Strand pairing and side-chain choice in a computed minibinder for a YebG family protein

An arginine near the end of the first strand of the target was the most distinctive residue of this site. It carries a positive charge on an edge otherwise lined largely with greasy side chains, so a binder lying along that edge has to satisfy both. The target was a YebG family protein from Pseudomonas, and the binder was a minibinder of 93 residues. Structures and outcomes alike were computed, not measured, so every effect on binding described here is a prediction drawn from modelled complexes.

Target sequence: MAVEVLYRSSRDPECLMTNKADAEAHDRMLEVGENLATVFRHVLPSMSEENAETLGIFLSKRRSELVAAIKKDPSAILDLIKSDEAPGGSVVHLASAS

Starting binder sequence: GEYSIPGKISENTLTVEPAPKGTETIVRLKDDDFEQRFKNKSYINVVLVDKDGKETVVELPYNSTVEADGYKLTSEVFTKDGKKRLYISILKQ

Folding the sequences together gives this model.
């Protein structure tokens, strides 16, 4: 008898995943994004919550590339813009209701 | 992978490896025969097996929330398309 086991980050209840490690990685990505958004709004208090979250998620998804660029080749920071293309395309939101 | 089935059910017992803190584990029956399989019960036994093999055994009444051993377990029995379904949420706190 089959059961369906799904996983989801507490930070993104609308995103159900079948792989536990993927859900854990997604939760960690969202946590980094939320913390970045908090840093952004501390520096720029007039920045909207939505914009800070969008920026935070964008950088969080690309954090390995950003760290490598900071350490070795600052011009590679601009390569983050190129990775904004397809596949998936659209901005990920953290949680729409809460 | 294929050797690790994340959850299974035998009679009135669900055995599942729950996700760690921060990630919720959701269990849904794929079988539409909920009433035939569980109609004489008002609860399901849940055995949580963590990554170290430690077992936590919980009697989980339908449509209730139980906290045990650092886990919060919630069950919901609902009707969809004229058939009863079982949903279980497991969260490490």
């Amino acid at each position: 008898m089959a059961v369906e086991v799904l996983y989801r980050s507490s930070r993104d209840p609308e995103c159900l995943m079948t792989n536990k490690a993927d859900a854990e990685a997604h939760d960690r990505m969202l946590e980094v994004g939320e913390n970045l958004a908090t840093v952004f709004r501390h520096v720029l208090p007039s920045m909207s919550e939505e914009n800070a979250e969008t920026l935070g998620i964008f950088l969080s998804k690309r954090r390995s590339e950003l760290v490598a660029a900071i350490k070795k080749d600052p011009s590679a920071i601009l390569d983050l813009i190129k990775s904004d293309e397809a596949p998936g395309g659209s901005v990920v939101h953290l949680a729409s209701a809460s | 992978g294929e050797y690790s089935i994340p959850g299974k059910i035998s009679e009135n017992t669900l055995t599942v490896e729950p996700a760690p803190k921060g990630t919720e584990t959701i269990v849904r029956l794929k079988d539409d025969d909920f009433e035939q399989r569980f109609k004489n019960k008002s609860y399901i036994n849940v055995v949580l097996v963590d990554k170290d093999g430690k077992e936590t055994v919980v009697e989980l009444p339908y449509n209730s929330t139980v906290e045990a051993d650092g886990y919060k377990l919630t069950s919901e029995v609902f009707t969809k398309d004229g058939k009863k379904r079982l949903y279980i949420s497991i969260l490490k706190q």

The arginine is Arg8 of the target. In the starting model, the third strand of the binder paired with the target's first strand through backbone hydrogen bonds: binder Glu24 with target Arg8, Ile26 with Leu6, and Arg28 with Glu4. Two salt bridges reinforced this pairing, from binder Glu24 to target Arg8 and from binder Arg28 to target Glu4. Nearby, binder Gly22 hydrogen-bonded to target Ser10, and binder Glu17 formed a salt bridge with Lys20 on a target helix. This design was the first reference.

The first trial tested valine in place of Thr23, at the start of the binder's third strand. The mutation was favored by the calculation, and it was carried forward into the reference. Threonine had made only light contact with the target, whereas Val23 packed against target Ala23, Glu24 and Asp27 on the neighboring helix. A likely reason is that valine, similar in size to threonine but without its hydroxyl, loses less on being buried.

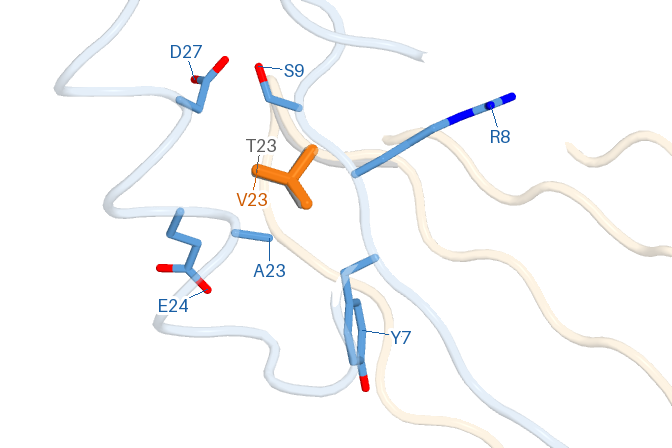
Valine in place of binder Thr23, with the old side chain in gray, the new one in orange and target residues Tyr7, Arg8, Ser9, Ala23, Glu24 and Asp27 in blue. Only one of the repeated predictions is pictured each time, with dashes for its possible hydrogen bonds; a bond that most other predictions lack is treated as absent in the text.

The second trial placed valine in place of Arg37, on the binder's first helix. By the model, the variant was about as likely to bind as the reference, which was kept. Arg37 had packed on target Met1, and Val37 made no lasting contact; binder Lys30 also lost its backbone hydrogen bond and its packing with target Ala2. Since these losses cost little overall, the arginine probably contributed little at this outer edge.

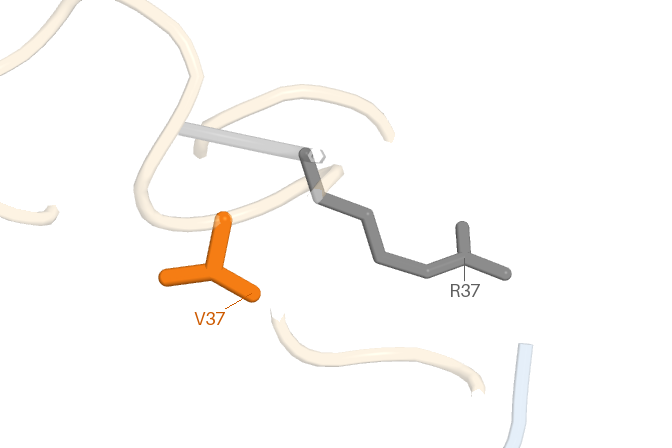
Valine in place of binder Arg37, with the old binder laid onto the new pose and no target residue close enough to be drawn.

The third trial combined leucine in place of Val16 with tyrosine in place of Glu24, both on binder strands. The calculation found no clear difference, and the reference stayed as it was. Leu16 lost the packing of Val16 on target Val5. Tyr24 gave up the salt bridge with target Arg8 but kept the backbone pairing, and it packed on both Arg8 and Ser10. The broad aromatic ring may have made up for the lost charge pair, although the two mutations were not separated.

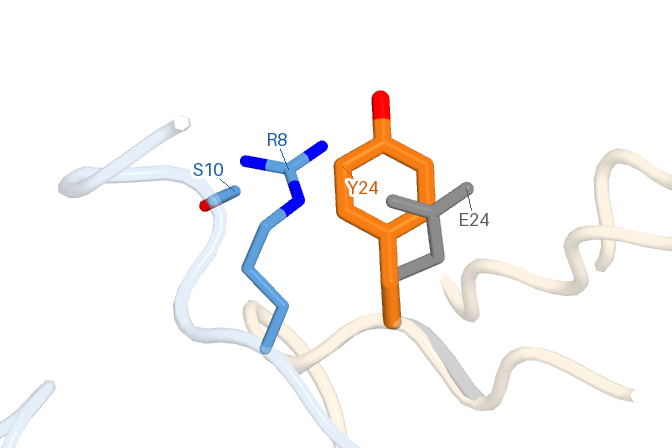
Tyrosine in place of binder Glu24, with target residues Arg8 and Ser10.

The fourth trial returned threonine to position 23, in place of Val23, and put isoleucine in place of Thr25. The pair was computed to be unfavorable, and neither mutation was kept. Thr23 packed on target Tyr7 and Glu24 but no longer on Ala23 or Asp27, and Ile25 still packed on Tyr7, as Thr25 had. Binder Ala19 also lost its packing on target Tyr7 and Lys20. The result agreed with the first trial in preferring valine at position 23, but it left the share due to Ile25 unknown.

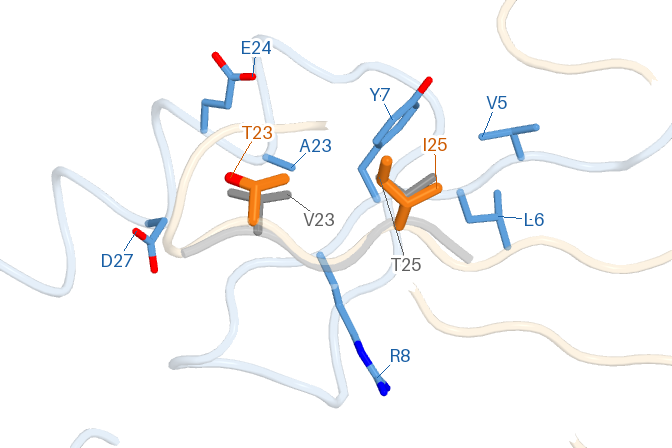
Threonine in place of binder Val23 and isoleucine in place of Thr25, with target residues Val5, Leu6, Tyr7, Arg8, Ala23, Glu24 and Asp27.

In the fifth trial, lysine in place of Arg28 was the only mutation. It was expected to bind about as well as the reference, which did not change. Lys28 kept the backbone pairing with target Glu4 and packed on Glu4 and Leu6, but the salt bridge was no longer seen. Lysine carries the same positive charge as arginine, which may explain why the exchange was tolerated.

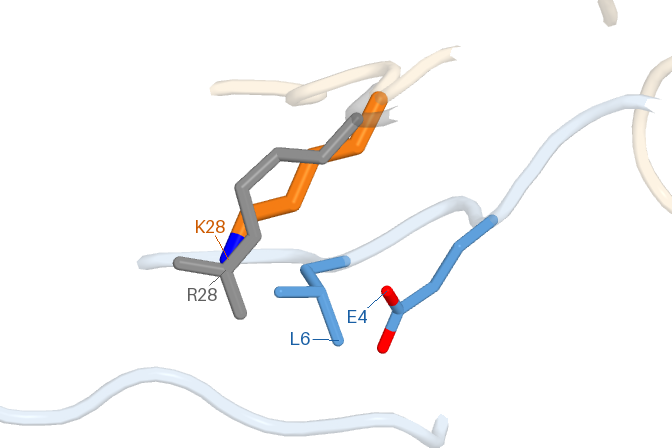
Lysine in place of binder Arg28, with target residues Glu4 and Leu6.

The sixth trial put lysine in place of Val27 and valine in place of Lys30, swapping the character of two positions on the pairing strand. The variant was far less likely to bind, by the model, and the reference was retained. Val27 had lain lightly against target Val3, Glu4 and Val5, while Lys30 had paired with Ala2 and packed on Ala2, Val3 and Glu4. The model did not settle on a reliable arrangement for the variant, so its contacts cannot be read. One plausible cause is a charged lysine placed among the target's valines, but the trial could not divide the blame.

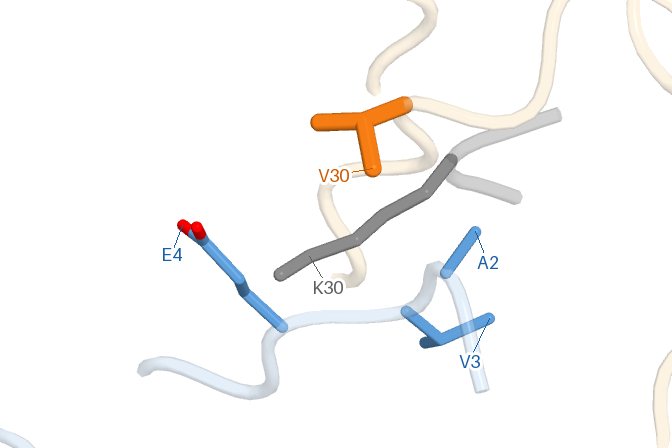
Valine in place of binder Lys30, with target residues Ala2, Val3 and Glu4.

The seventh trial joined three mutations: glycine in place of Ala19, tyrosine in place of Glu24 and lysine in place of Arg28. Together they were disfavored by the calculation and were set aside. Tyr24 and Lys28 made much the same contacts as in the earlier trials, where neither had brought a clear loss. Gly19, however, only grazed target Lys20, whereas Ala19 had packed on Tyr7 and Lys20. Suspicion therefore falls on the glycine, which has no side chain to fill that space, though a combined effect remains possible.

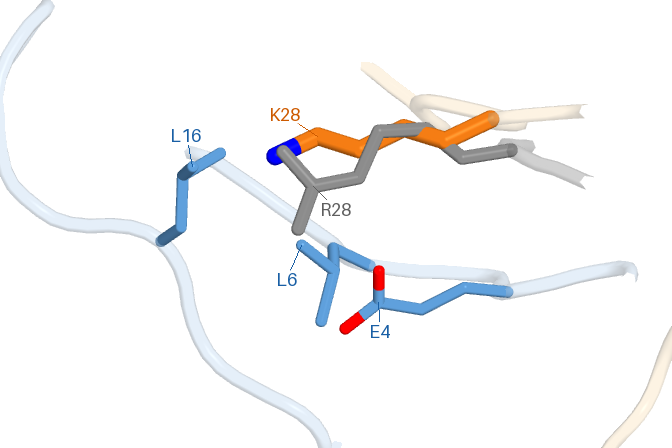
Lysine in place of binder Arg28, with target residues Glu4, Leu6 and Leu16.

The eighth trial introduced tyrosine in place of Glu17 and isoleucine in place of Leu29. The double mutant was expected to be a stronger binder, and both mutations entered the reference. Glu17 had formed a salt bridge with target Lys20; Tyr17 instead hydrogen-bonded to Lys20 through its backbone. Leu29 had packed on target Met1, while Ile29 lay only loosely near Ala2 and Val3. On paper these contacts were not richer than before, so they do not explain the gain, and it cannot be assigned to either mutation.

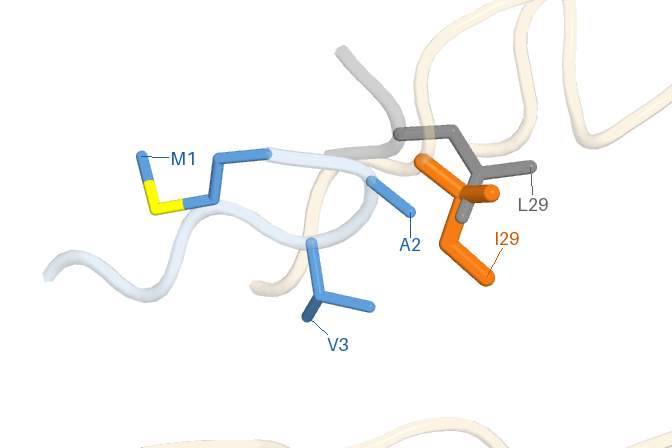
Isoleucine in place of binder Leu29, with target residues Met1, Ala2 and Val3.

The ninth trial paired serine in place of Val23 with lysine in place of Arg28. This combination was computed to be strongly unfavorable, and the reference stood. No dependable placement of the variant was obtained, so its new contacts are unknown. Because lysine at position 28 had been tolerated alone in an earlier reference, the serine is the likelier culprit: it is smaller and more polar than the valine that had packed on target Ala23, Glu24 and Asp27.

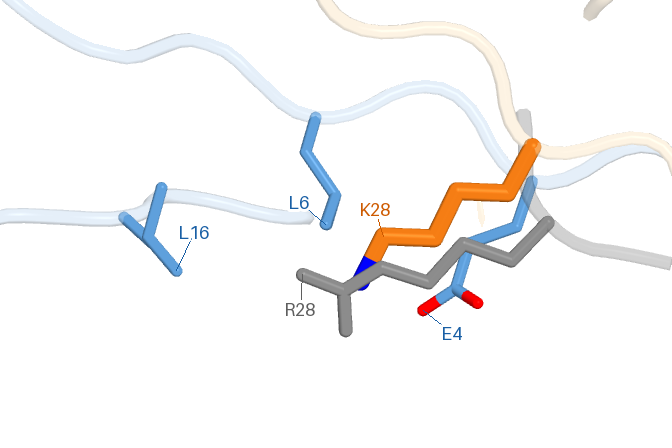
Lysine in place of binder Arg28, with target residues Glu4, Leu6 and Leu16.

The tenth trial kept the lysine in place of Arg28 but joined it to tyrosine in place of Val27. The pair was heavily disfavored by the calculation, and nothing was carried forward. Again the model gave no trustworthy pose. Val27 had only skimmed target Val3, Glu4 and Val5, and the much larger tyrosine may not have fitted there, but the combination does not prove it.

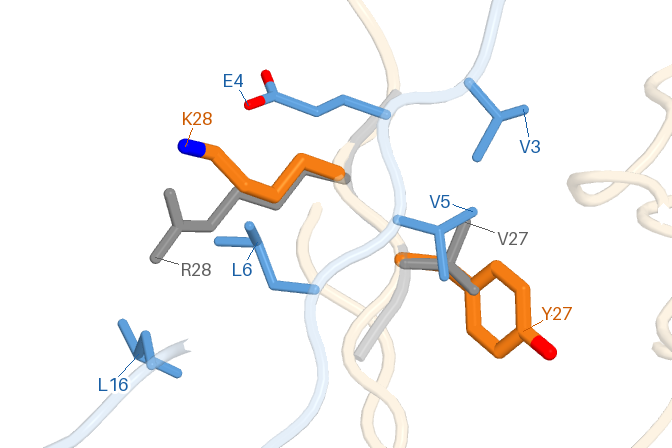
Lysine in place of binder Arg28 and tyrosine in place of Val27, with target residues Val3, Glu4, Val5, Leu6 and Leu16.

The eleventh trial changed three loop residues: glycine in place of Glu11, alanine in place of Pro20 and serine in place of Asp33. The variant was more likely to bind, by the model, and all three mutations became part of the reference. Positions 11 and 33 had no lasting target contact before or after. Pro20 had packed on target Glu24, whereas Ala20 made a backbone hydrogen bond to it, and binder Ala19 now packed on Glu24 as well. Proline lacks the backbone hydrogen that alanine has, which may account for the new bond, but the gain belongs to the three mutations together.

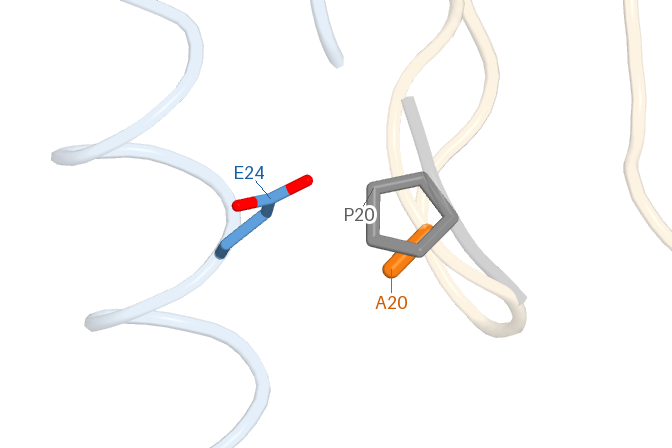
Alanine in place of binder Pro20, with target residue Glu24.

The twelfth trial tested phenylalanine in place of Pro6, valine in place of Ile26 and isoleucine in place of Val27. The set was expected to be a weaker binder, and the reference was unchanged. Phe6 packed on target Val5, as Pro6 had, and Ile27 touched the target as lightly as Val27. Val26 kept its backbone pairing and packing with target Leu6 but lost the contact of Ile26 with Arg8. The shorter side chain may have contributed, though no single mutation was isolated.

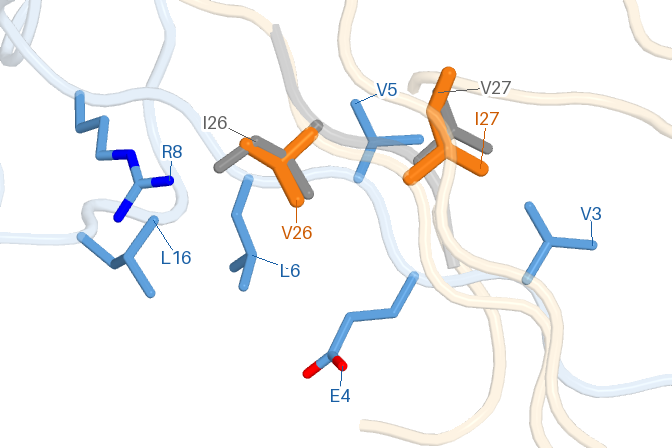
Valine in place of binder Ile26 and isoleucine in place of Val27, with target residues Val3, Glu4, Val5, Leu6, Arg8 and Leu16.

The thirteenth trial placed valine in place of Gly7 and tyrosine in place of Val27. Together they were computed to be unfavorable, and they were not retained. Val7 packed on target Val3, and Tyr27 packed on Val3 and Val5, so local contact increased at both positions. Binder Ala19, by contrast, lost its packing on target Tyr7. More contact did not mean a better prediction here, perhaps because the added bulk disturbed the fit elsewhere.

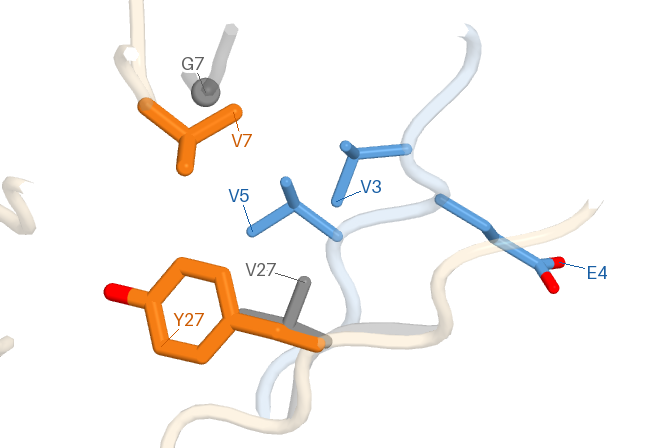
Valine in place of binder Gly7 and tyrosine in place of Val27, with target residues Val3, Glu4 and Val5.

The fourteenth trial replaced the recently introduced Ala20 with asparagine. No clear change was computed, and alanine stayed in the reference. Asn20 kept the backbone hydrogen bond to target Glu24 and added a side-chain hydrogen bond and packing. The cost of stripping water from polar groups may have cancelled the benefit.

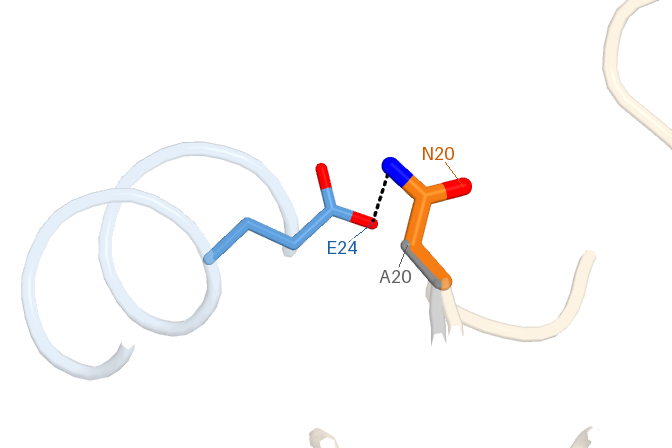
Asparagine in place of binder Ala20, with target residue Glu24.

The fifteenth trial put tryptophan in place of Ile26, at the middle of the pairing strand. The mutation was disfavored by the calculation, and isoleucine was kept. Trp26 preserved the backbone pairing and the packing on target Leu6, but it lost the contact with Arg8. Tryptophan is much larger than isoleucine and was probably too bulky for this position.

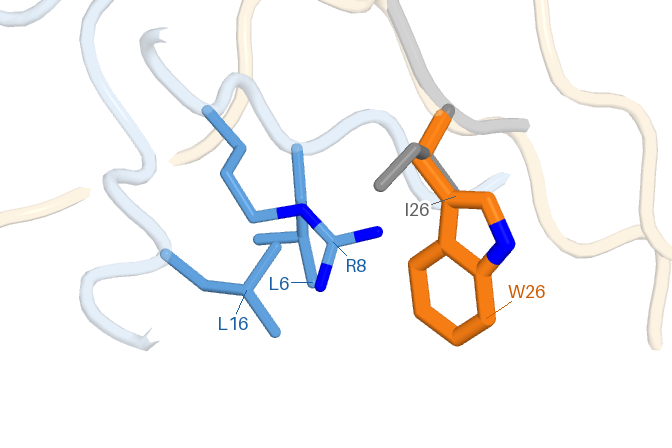
Tryptophan in place of binder Ile26, with target residues Leu6, Arg8 and Leu16.

The sixteenth trial combined valine in place of Ile9 with glutamine in place of Arg28. The variant was predicted to bind about as well as the reference, which was left as it was. Val9 still packed on target Val3 but not on Met1. Gln28, being uncharged, lost the salt bridge with target Glu4 while keeping the backbone pairing. Binder Lys30 formed a salt bridge with Glu4 instead, which may have offset the loss.

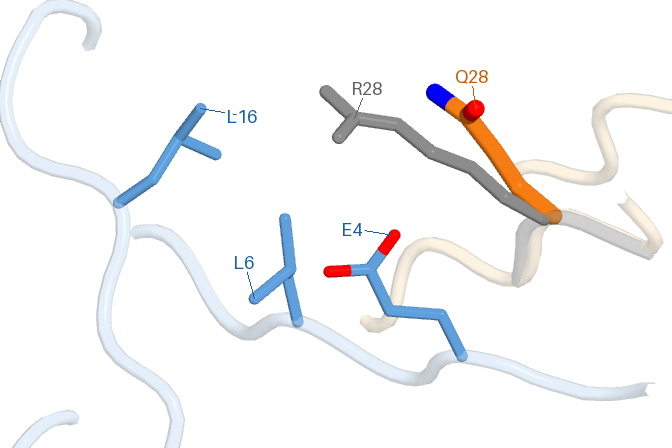
Glutamine in place of binder Arg28, with target residues Glu4, Leu6 and Leu16.

The best design was therefore the reference set in the eleventh trial. It differed from the start by valine at position 23, tyrosine at 17, isoleucine at 29, glycine at 11, alanine at 20 and serine at 33. It was computed to be far more favorable than the starting design, with a confidently predicted interface.

Final binder sequence: GEYSIPGKISGNTLTVYPAAKGVETIVRIKDDSFEQRFKNKSYINVVLVDKDGKETVVELPYNSTVEADGYKLTSEVFTKDGKKRLYISILKQ

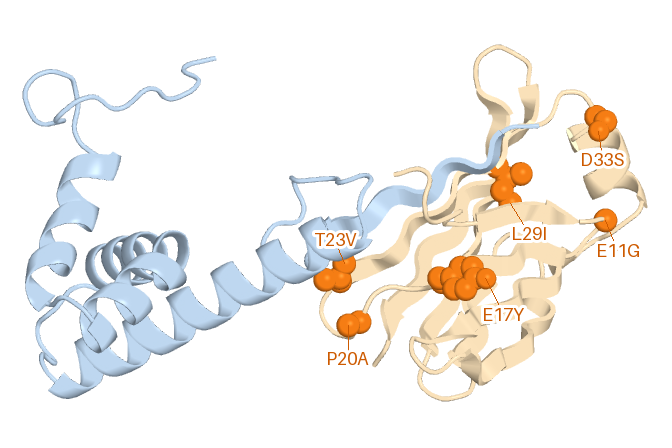
The whole final complex, with the target in pale blue, the binder in pale orange and the side chains that differ from the start as orange spheres.

Taken together, the predictions favor a binder that pairs a strand with target residues Ala2 to Arg8 and fills the space beside the neighboring helix. Binder positions 24, 26, 28 and 30 carry the backbone pairing. Position 26 favors isoleucine: tryptophan alone was worse, and valine was part of a losing set. Position 23 favors valine, which beat threonine directly, while serine appeared only in a much weaker pair. Position 28 is more forgiving, since lysine alone and glutamine alongside another mutation brought no clear change. At position 24, glutamate suits the charge of target Arg8, but tyrosine was tolerated in one combination. Beside target Lys20 and Glu24, the predictions favor a small residue such as alanine at position 20, where asparagine did no better, and caution against glycine at 19. Tyrosine at 17 came with a gain it shared with isoleucine at 29. Valine is the safest choice at position 27, because lysine, tyrosine and isoleucine there all appeared in losing combinations, though none was tested alone. What to avoid, on this evidence, is polarity in place of valine at position 23, great bulk at position 26, and the assumption that added contacts alone will improve the binder.